# Reading a nanobody's interface with mouse Bspry

The target is mouse B box and SPRY domain-containing protein (Bspry). Its site is built mostly from strands and loops, mixing aromatic, small nonpolar and charged side chains.

Target sequence: SPLLTQLWAASVLGSLSGVEEVLIDERTVSPLLHLSEDRRTLTFIAKKSKVCSDEPERFDHWPNALAATAFQTGLHAWIVNVKHSCAYKVGVASDQLPRKGSGNDCRLGHNAFSWVFSRYDQEFCFSHNGYHEPLPLLRCPAQLGMLLDLQAGELVFYEPASGTVLHIHRASFPQVLFPVFAVADQLISIVRGPLAT

Starting nanobody (VHH): EVQLVESGGGLVQPGGSLRLSCAASGFTFSRYAMSWVRQAPGKGLEWIGFIYSGGNTHYNPSLESLVTISRDNSKNTLYLQMNSLRAEDTATYYCARQRDWWLFDSPEYMDVWGQGTTVTVSS

Predicted complex (target, then binder):
């Protein structure tokens, strides 16, 4: 497909036209997570922080966070270092994703507002709207790449080191999508793009 | 029948150490994260920590220096090593199986519990 051809070329070079720097929105970060000063690393804290401000945007039950930058058009890519965590979710979420409560409407992959690649211990899946597709990976990826083509309606998960496509999801996405993250073991870190000015 | 059975409790002197075991049966132990929880007499449940199937652990910060959780998936056994025990560590200690995709220290996310083993720290 045209997207896969573009993905291969871009992934080998490590950059894509239109990719913005992805940083975590501190206001959204669950009290179960610590956010690094550079806003790229989320670390799981097994017990809720008692000094977490009450923001309307903050997830208060699930260990979720959103990126600050939304994608509305075009082709976007970002990479997450996942080598230290055996429990995480990464993907995209609609601005309509609820933030409060223990229900499935805030649980990534269990609602119509979130689309995630998930690892739980030794198992991997892609999840959306309560449908969980097992992904029989032979080994745990150290880095996980995401490529979002909003015009073509494709979300691609790939392994940057090998260029291997791990999963492709095709859908009519809502108008506004944010990178979304969850961590339930150690940490994950957003990788800076390959080029600095 | 899904079952968890704790053992290794008993009387121990202050400053001593104790290793509790939890034998699992009736399910694929190696696919589940597991927790230890304790309840001191007259008190509520206190989460100690949990361990993923691959061995990564997370602890209640107030207990992290006192305990180590480990597992042997080949023996379907979960362990809790406790060191430098004090009278306040007197409690019934339970192992519990975490629900799939759950991460929290809340009992609502633990679907199978053992009967508990009692540890008494007394001179």
């Amino acid at each position: 497909s045209p997207l896969l051809t573009q993905l291969w070329a871009a992934s080998v070079l490590g950059s894509l036209s239109g990719v913005e720097e992805v940083l975590i929105d501190e206001r959204t970060v669950s009290p179960l997570l610590h956010l690094s000063e550079d806003r790229r690393t989320l670390t799981f804290i097994a017990k809720k922080s008692k000094v977490c401000s009450d923001e309307p945007e903050r997830f208060d039950h699930w260990p979720n966070a959103l990126a600050a930058t939304a994608f509305q058009t075009g082709l976007h890519a970002w990479i997450v270092n996942v080598k230290h965590s055996c429990a995480y979710k990464v993907g995209v979420a609609s601005d309509q994703l609820p933030r409060k409560g223990s229900g499935n409407d805030c649980r990534l992959g269990h609602n119509a507002f979130s689309w995630v690649f998930s690892r739980y211990d030794q198992e991997f899946c892609f999840s959306h709207n309560g449908y969980h597709e097992p992904l029989p990976l032979l080994r745990c990826p150290a880095q996980l790449g995401m490529l979002l083509d909003l015009q073509a309606g494709e979300l691609v998960f790939y392994e940057p080191a090998s260029g291997t496509v791990l999963h492709i999801h095709r859908a009519s996405f809502p108008q506004v999508l944010f990178p979304v993250f969850a961590v339930a073991d150690q940490l994950i870190s957003i990788v800076r793009g390959p080029l600095a000015t | 029948e899904v079952q968890l059975v704790e053992s290794g409790g008993g009387l121990v002197q202050p400053g001593g150490s104790l290793r509790l075991s939890c034998a699992a049966s009736g399910f694929t132990f190696s696919r589940y994260a597991m927790s230890w929880v304790r309840q001191a007499p007259g008190k509520g449940l206190e989460w100690i920590g949990f361990i993923y199937s691959g061995g990564n652990t997370h602890y209640n910060p107030s207990l992290e220096s006192l305990v180590t959780i480990s597992r042997d998936n080949s023996k379907n056994t979960l362990y809790l090593q406790m060191n430098s025990l004090r009278a306040e560590d007197t409690a019934t200690y339970y192992c519990a199986r975490q629900r799939d995709w759950w991460l929290f220290d809340s009992p609502e996310y633990m679907d199978v519990w053992g009967q508990g083993t009692t540890v008494t720290v007394s001179s």

All structures and effects of edits here are computed, not measured. Numbering is sequential along each chain, with no antibody scheme.

Each round compares a variant with the reference, the best design so far. Initially, the binder's CDR2 loop lies against target D121 and D185, while CDR3 reaches target H61, W62 and Y120.

## Round 1: N56T

Problem: What's the verdict on N56T?

Solution: Unfavourable, with far weaker predicted binding. In CDR2, N56 rests against target C86 and hydrogen-bonds to D185. The variant cannot be placed reliably, perhaps because the shorter, branched threonine cannot reproduce that bond.

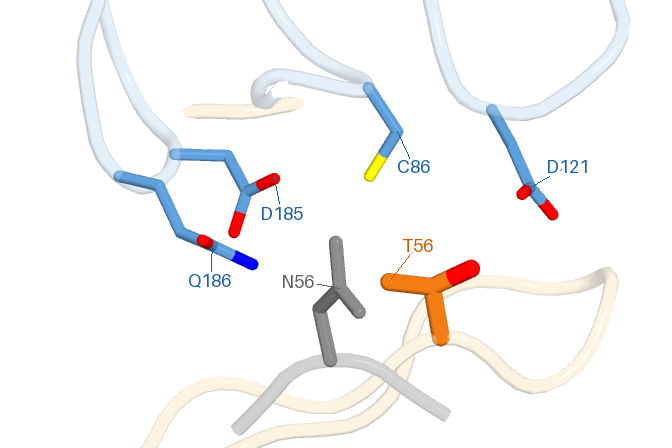
N56T near target C86 and D185, with the old side chain gray, the new one orange and target residues blue. Dashes in these pictures mark polar contacts in a single prediction; some don't hold up in repeat predictions, and the text doesn't count them.

## Round 2: F104Q

Problem: Does F104Q make the nanobody bind better?

Solution: No, it is predicted to bind worse. F104 in CDR3 has no consistent target contact, and the variant's pose is uncertain, so contacts don't explain the loss. The ring may support the loop's shape.

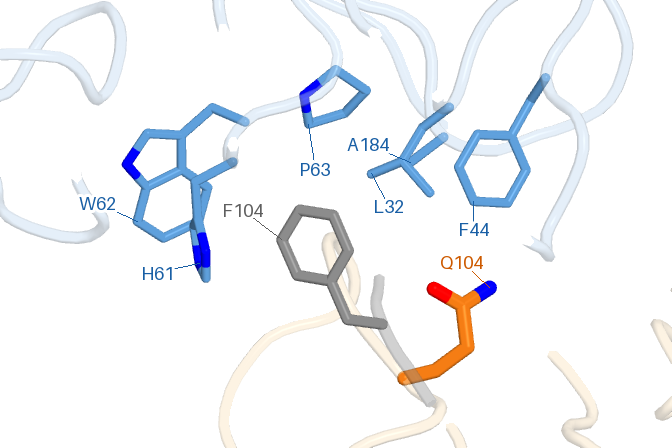
F104Q with target L32, F44 and W62.

## Round 3: H58W

Problem: Which binds more strongly, H58W or the reference?

Solution: Neither; their predictions look equivalent. H58 in CDR2 touches target F44 and hydrogen-bonds to D185. Tryptophan loses that bond and lies along target F44, I45 and A46 in a shifted pose, where new contacts may offset lost ones.

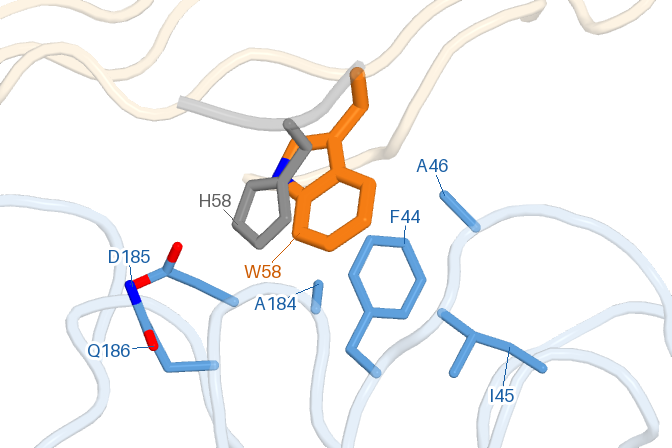
H58W beside target F44, I45, A46 and D185.

## Round 4: H58Y

Problem: What's the verdict on H58Y?

Solution: Favourable: predicted binding improves greatly. Tyrosine sits against target F44 and A46, keeps the hydrogen bond to D185 and adds one to the Q186 backbone. A ring with a polar tip seems to suit this partly nonpolar, partly polar patch. H58Y is carried forward.

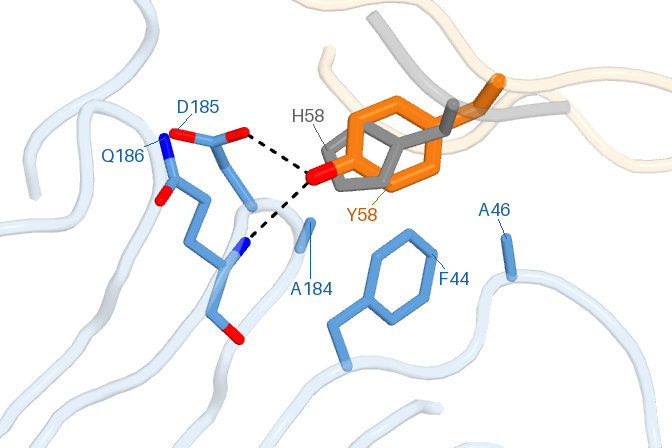
H58Y beside target F44, A46, D185 and Q186.

## Round 5: Y58F

Problem: Does Y58F improve binding?

Solution: No, modelled binding is far worse. Phenylalanine lacks the hydroxyl that lets Y58 bond to target D185 and Q186, and no dependable pose emerges. Those bonds probably account for much of tyrosine's advantage.

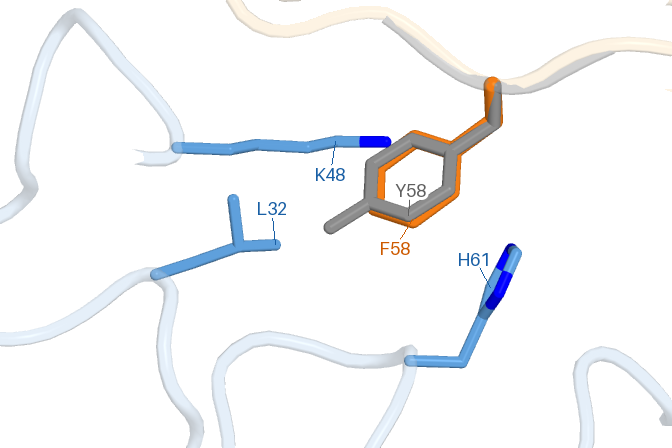
Y58F with target L32, K48 and H61, the old binder laid onto the new pose.

## Round 6: Q98I/D100F

Problem: How does Q98I/D100F rank against the reference?

Solution: The reference is predicted to bind far more strongly. In CDR3, I98 loses glutamine's faint contact with target Y120. F100 keeps a backbone bond to target Y120 and meets E123, but gives up aspartate's salt bridge to target R107, and the pose shifts. Losing the charge may matter, though neither edit is tested alone.

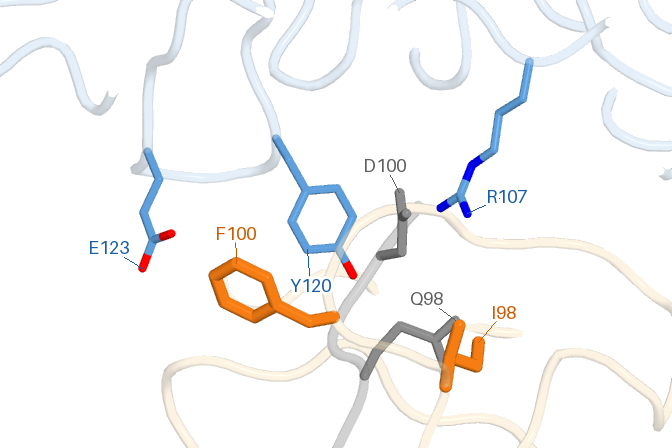
Q98I/D100F near target R107, Y120 and E123.

## Round 7: Q98S

Problem: What's the verdict on Q98S?

Solution: Neutral. Computed binding is about unchanged. Glutamine and serine both only graze target Y120, so shortening the side chain probably sacrifices little.

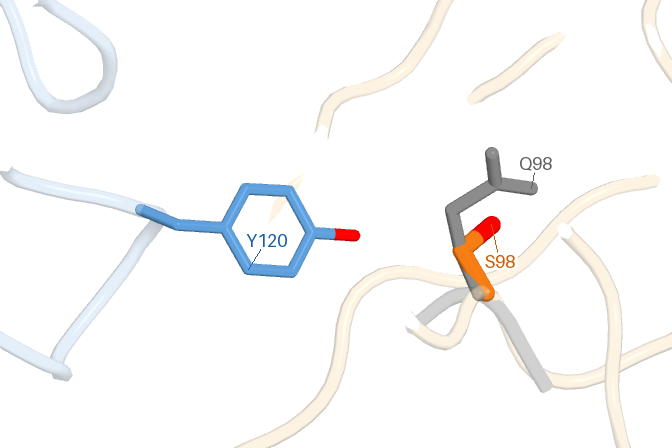
Q98S beside target Y120.

## Round 8: F50R/Q98D

Problem: Does F50R/Q98D make the nanobody bind better?

Solution: Yes, predicted binding goes up. F50 in CDR2 makes no lasting target contact, and Q98 only brushes target Y120. Both R50 and D98 press against that tyrosine and hydrogen-bond to it, suggesting that it welcomes polar partners. Binder R99 also gains a salt bridge to target E123. The credit belongs to the pair, and both are carried forward.

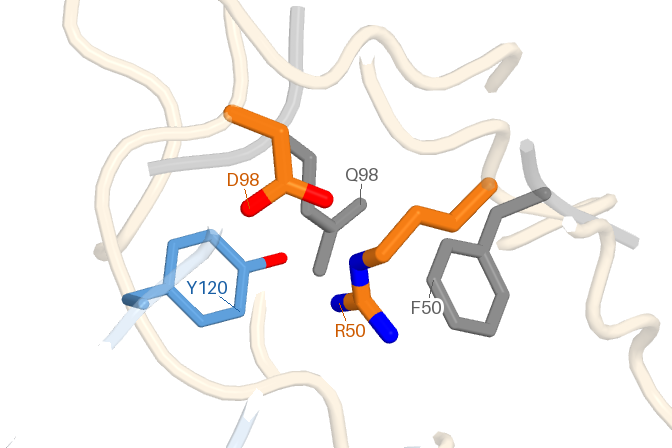
F50R/Q98D around target Y120.

## Round 9: Y58R/D100L

Problem: Which binds more strongly, Y58R/D100L or the reference?

Solution: The reference, by a wide predicted margin. R58 forms a salt bridge with target D185 but loses tyrosine's contacts with F44 and A46 and its bond to the Q186 backbone. L100 loses aspartate's links to target R107 and Y120, and the pose shifts. Either edit could be responsible.

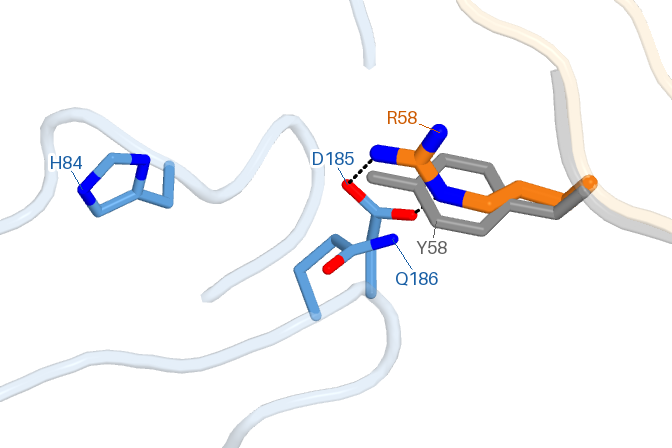
Y58R near target H84, D185 and Q186, the old binder laid onto the new pose.

## Round 10: D100A/Y109D

Problem: What's the verdict on D100A/Y109D?

Solution: Unfavourable, with weaker modelled binding. A100 keeps the backbone bond to target Y120 but loses the salt bridge to R107. D109, also in CDR3, takes up that bridge in place of tyrosine's packing and hydrogen bond. Moving the charge apparently fails to replace what the two original residues provide.

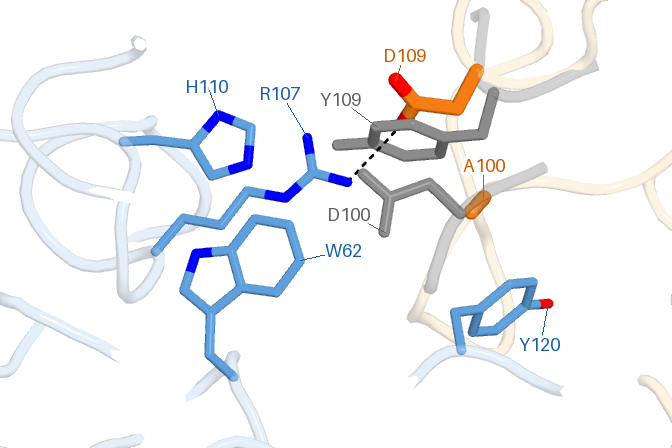
D100A/Y109D near target R107, H110 and Y120.

## Round 11: D100E/W101G

Problem: Does D100E/W101G strengthen binding?

Solution: Yes, binding is predicted to rise. The longer E100 trades the salt bridge with target R107 for one with K89, and hydrogen-bonds to target H110 and the R107 backbone.

In the reference, binder W101 fills a largely nonpolar pocket lined by target P63, A87, Y88, K89, Y120 and A182 to A184. In the variant, neighbouring W102 takes its place, while G101 bonds to target Y120 through its backbone. Glycine's flexibility may permit this rearrangement, although the edits' effects cannot be separated. Both are carried forward.

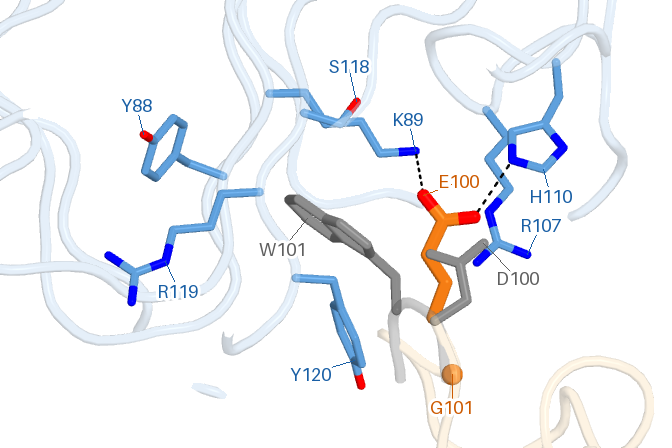
D100E/W101G among target K89, R107, H110 and Y120.

## Round 12: E100L/W102V

Problem: How does E100L/W102V rank against the reference?

Solution: The reference is expected to bind far more strongly, and the variant has no trustworthy pose. Leucine cannot form E100's salt bridge with target K89, and valine is probably too small for the pocket W102 fills. Either loss, or both, may explain the result.

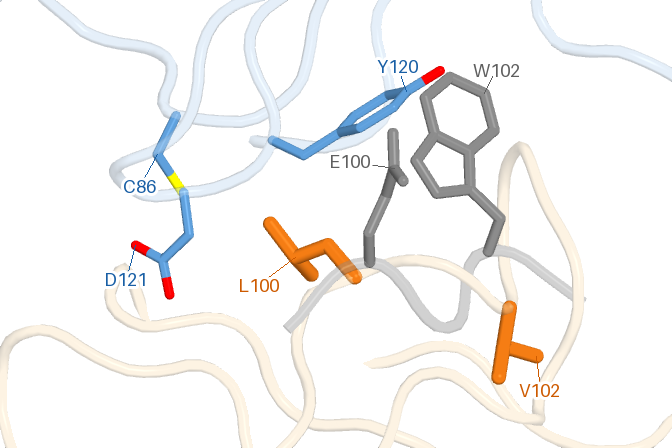
E100L/W102V with target C86, Y120 and D121, the old binder laid onto the new pose.

## Round 13: S53A

Problem: What's the verdict on S53A?

Solution: Unfavourable: predicted binding falls sharply. S53 in CDR2 hydrogen-bonds through its side chain to target D121 and Q122. Alanine retains only the backbone bond to D121, suggesting that the small hydroxyl is an important anchor.

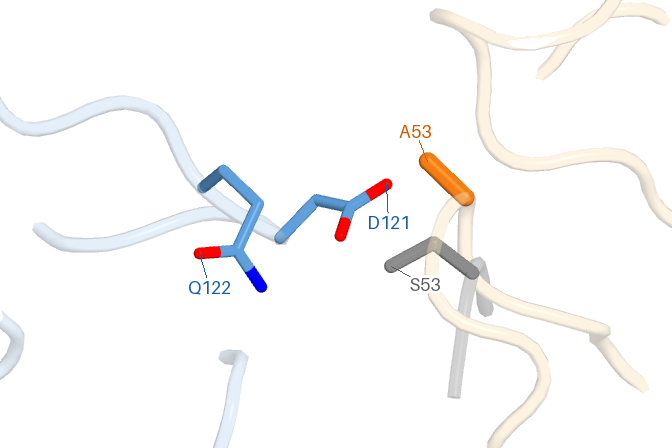
S53A beside target D121 and Q122.

## Round 14: S53P

Problem: Does S53P make the nanobody bind better?

Solution: No, computed binding is far worse. Proline has neither a hydroxyl nor a backbone NH, which likely explains why serine's bonds to target D121 and Q122 disappear. The binder adopts a different pose, with P53 against target Y120.

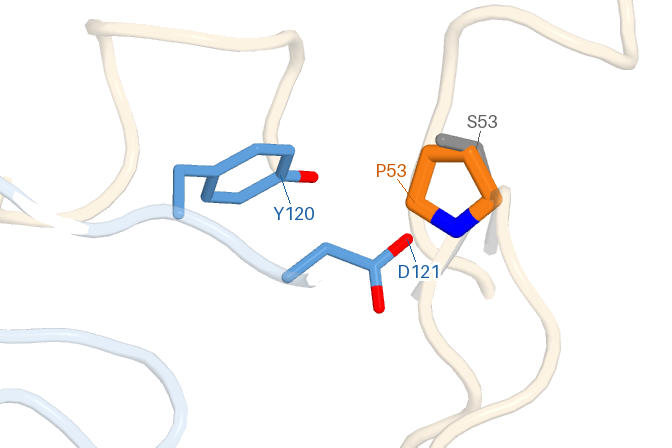
S53P near target Y120 and D121, the old binder laid onto the new pose.

## The design with F50R/H58Y/Q98D/D100E/W101G

The best design overall is the round 11 variant. It has a confidently modelled interface and is predicted to bind far better than the start.

Final sequence: EVQLVESGGGLVQPGGSLRLSCAASGFTFSRYAMSWVRQAPGKGLEWIGRIYSGGNTYYNPSLESLVTISRDNSKNTLYLQMNSLRAEDTATYYCARDREGWLFDSPEYMDVWGQGTTVTVSS

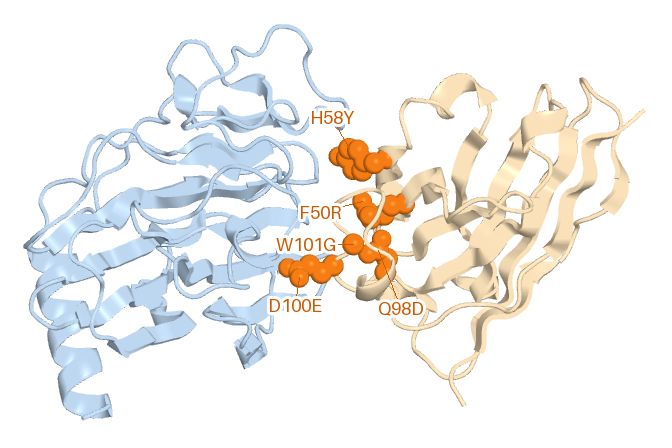
The final complex, with the target pale blue, the binder pale orange and side chains that differ from the start as orange spheres.

## What Bspry wants from a binder

In CDR2, the predictions favour precise hydrogen bonding: serine at 53 for target D121 and Q122, asparagine at 56 for target D185, and tyrosine at 58 for target F44, D185 and Q186. Binder Y52 also packs broadly, though it is never varied.

Around target Y120, they favour the polar binder pair R50 and D98. In CDR3, they favour glutamate at 100 together with glycine at 101, an arrangement that puts an acid by target K89 and binder W102 in the nonpolar pocket.

The predictions argue against removing the hydroxyls at binder 53 and 58, and against threonine at 56, proline at 53 or glutamine at 104. Every variant with a nonpolar residue at 100 also fares worse, including the one that shrinks W102, although each carries a second edit that may share the blame.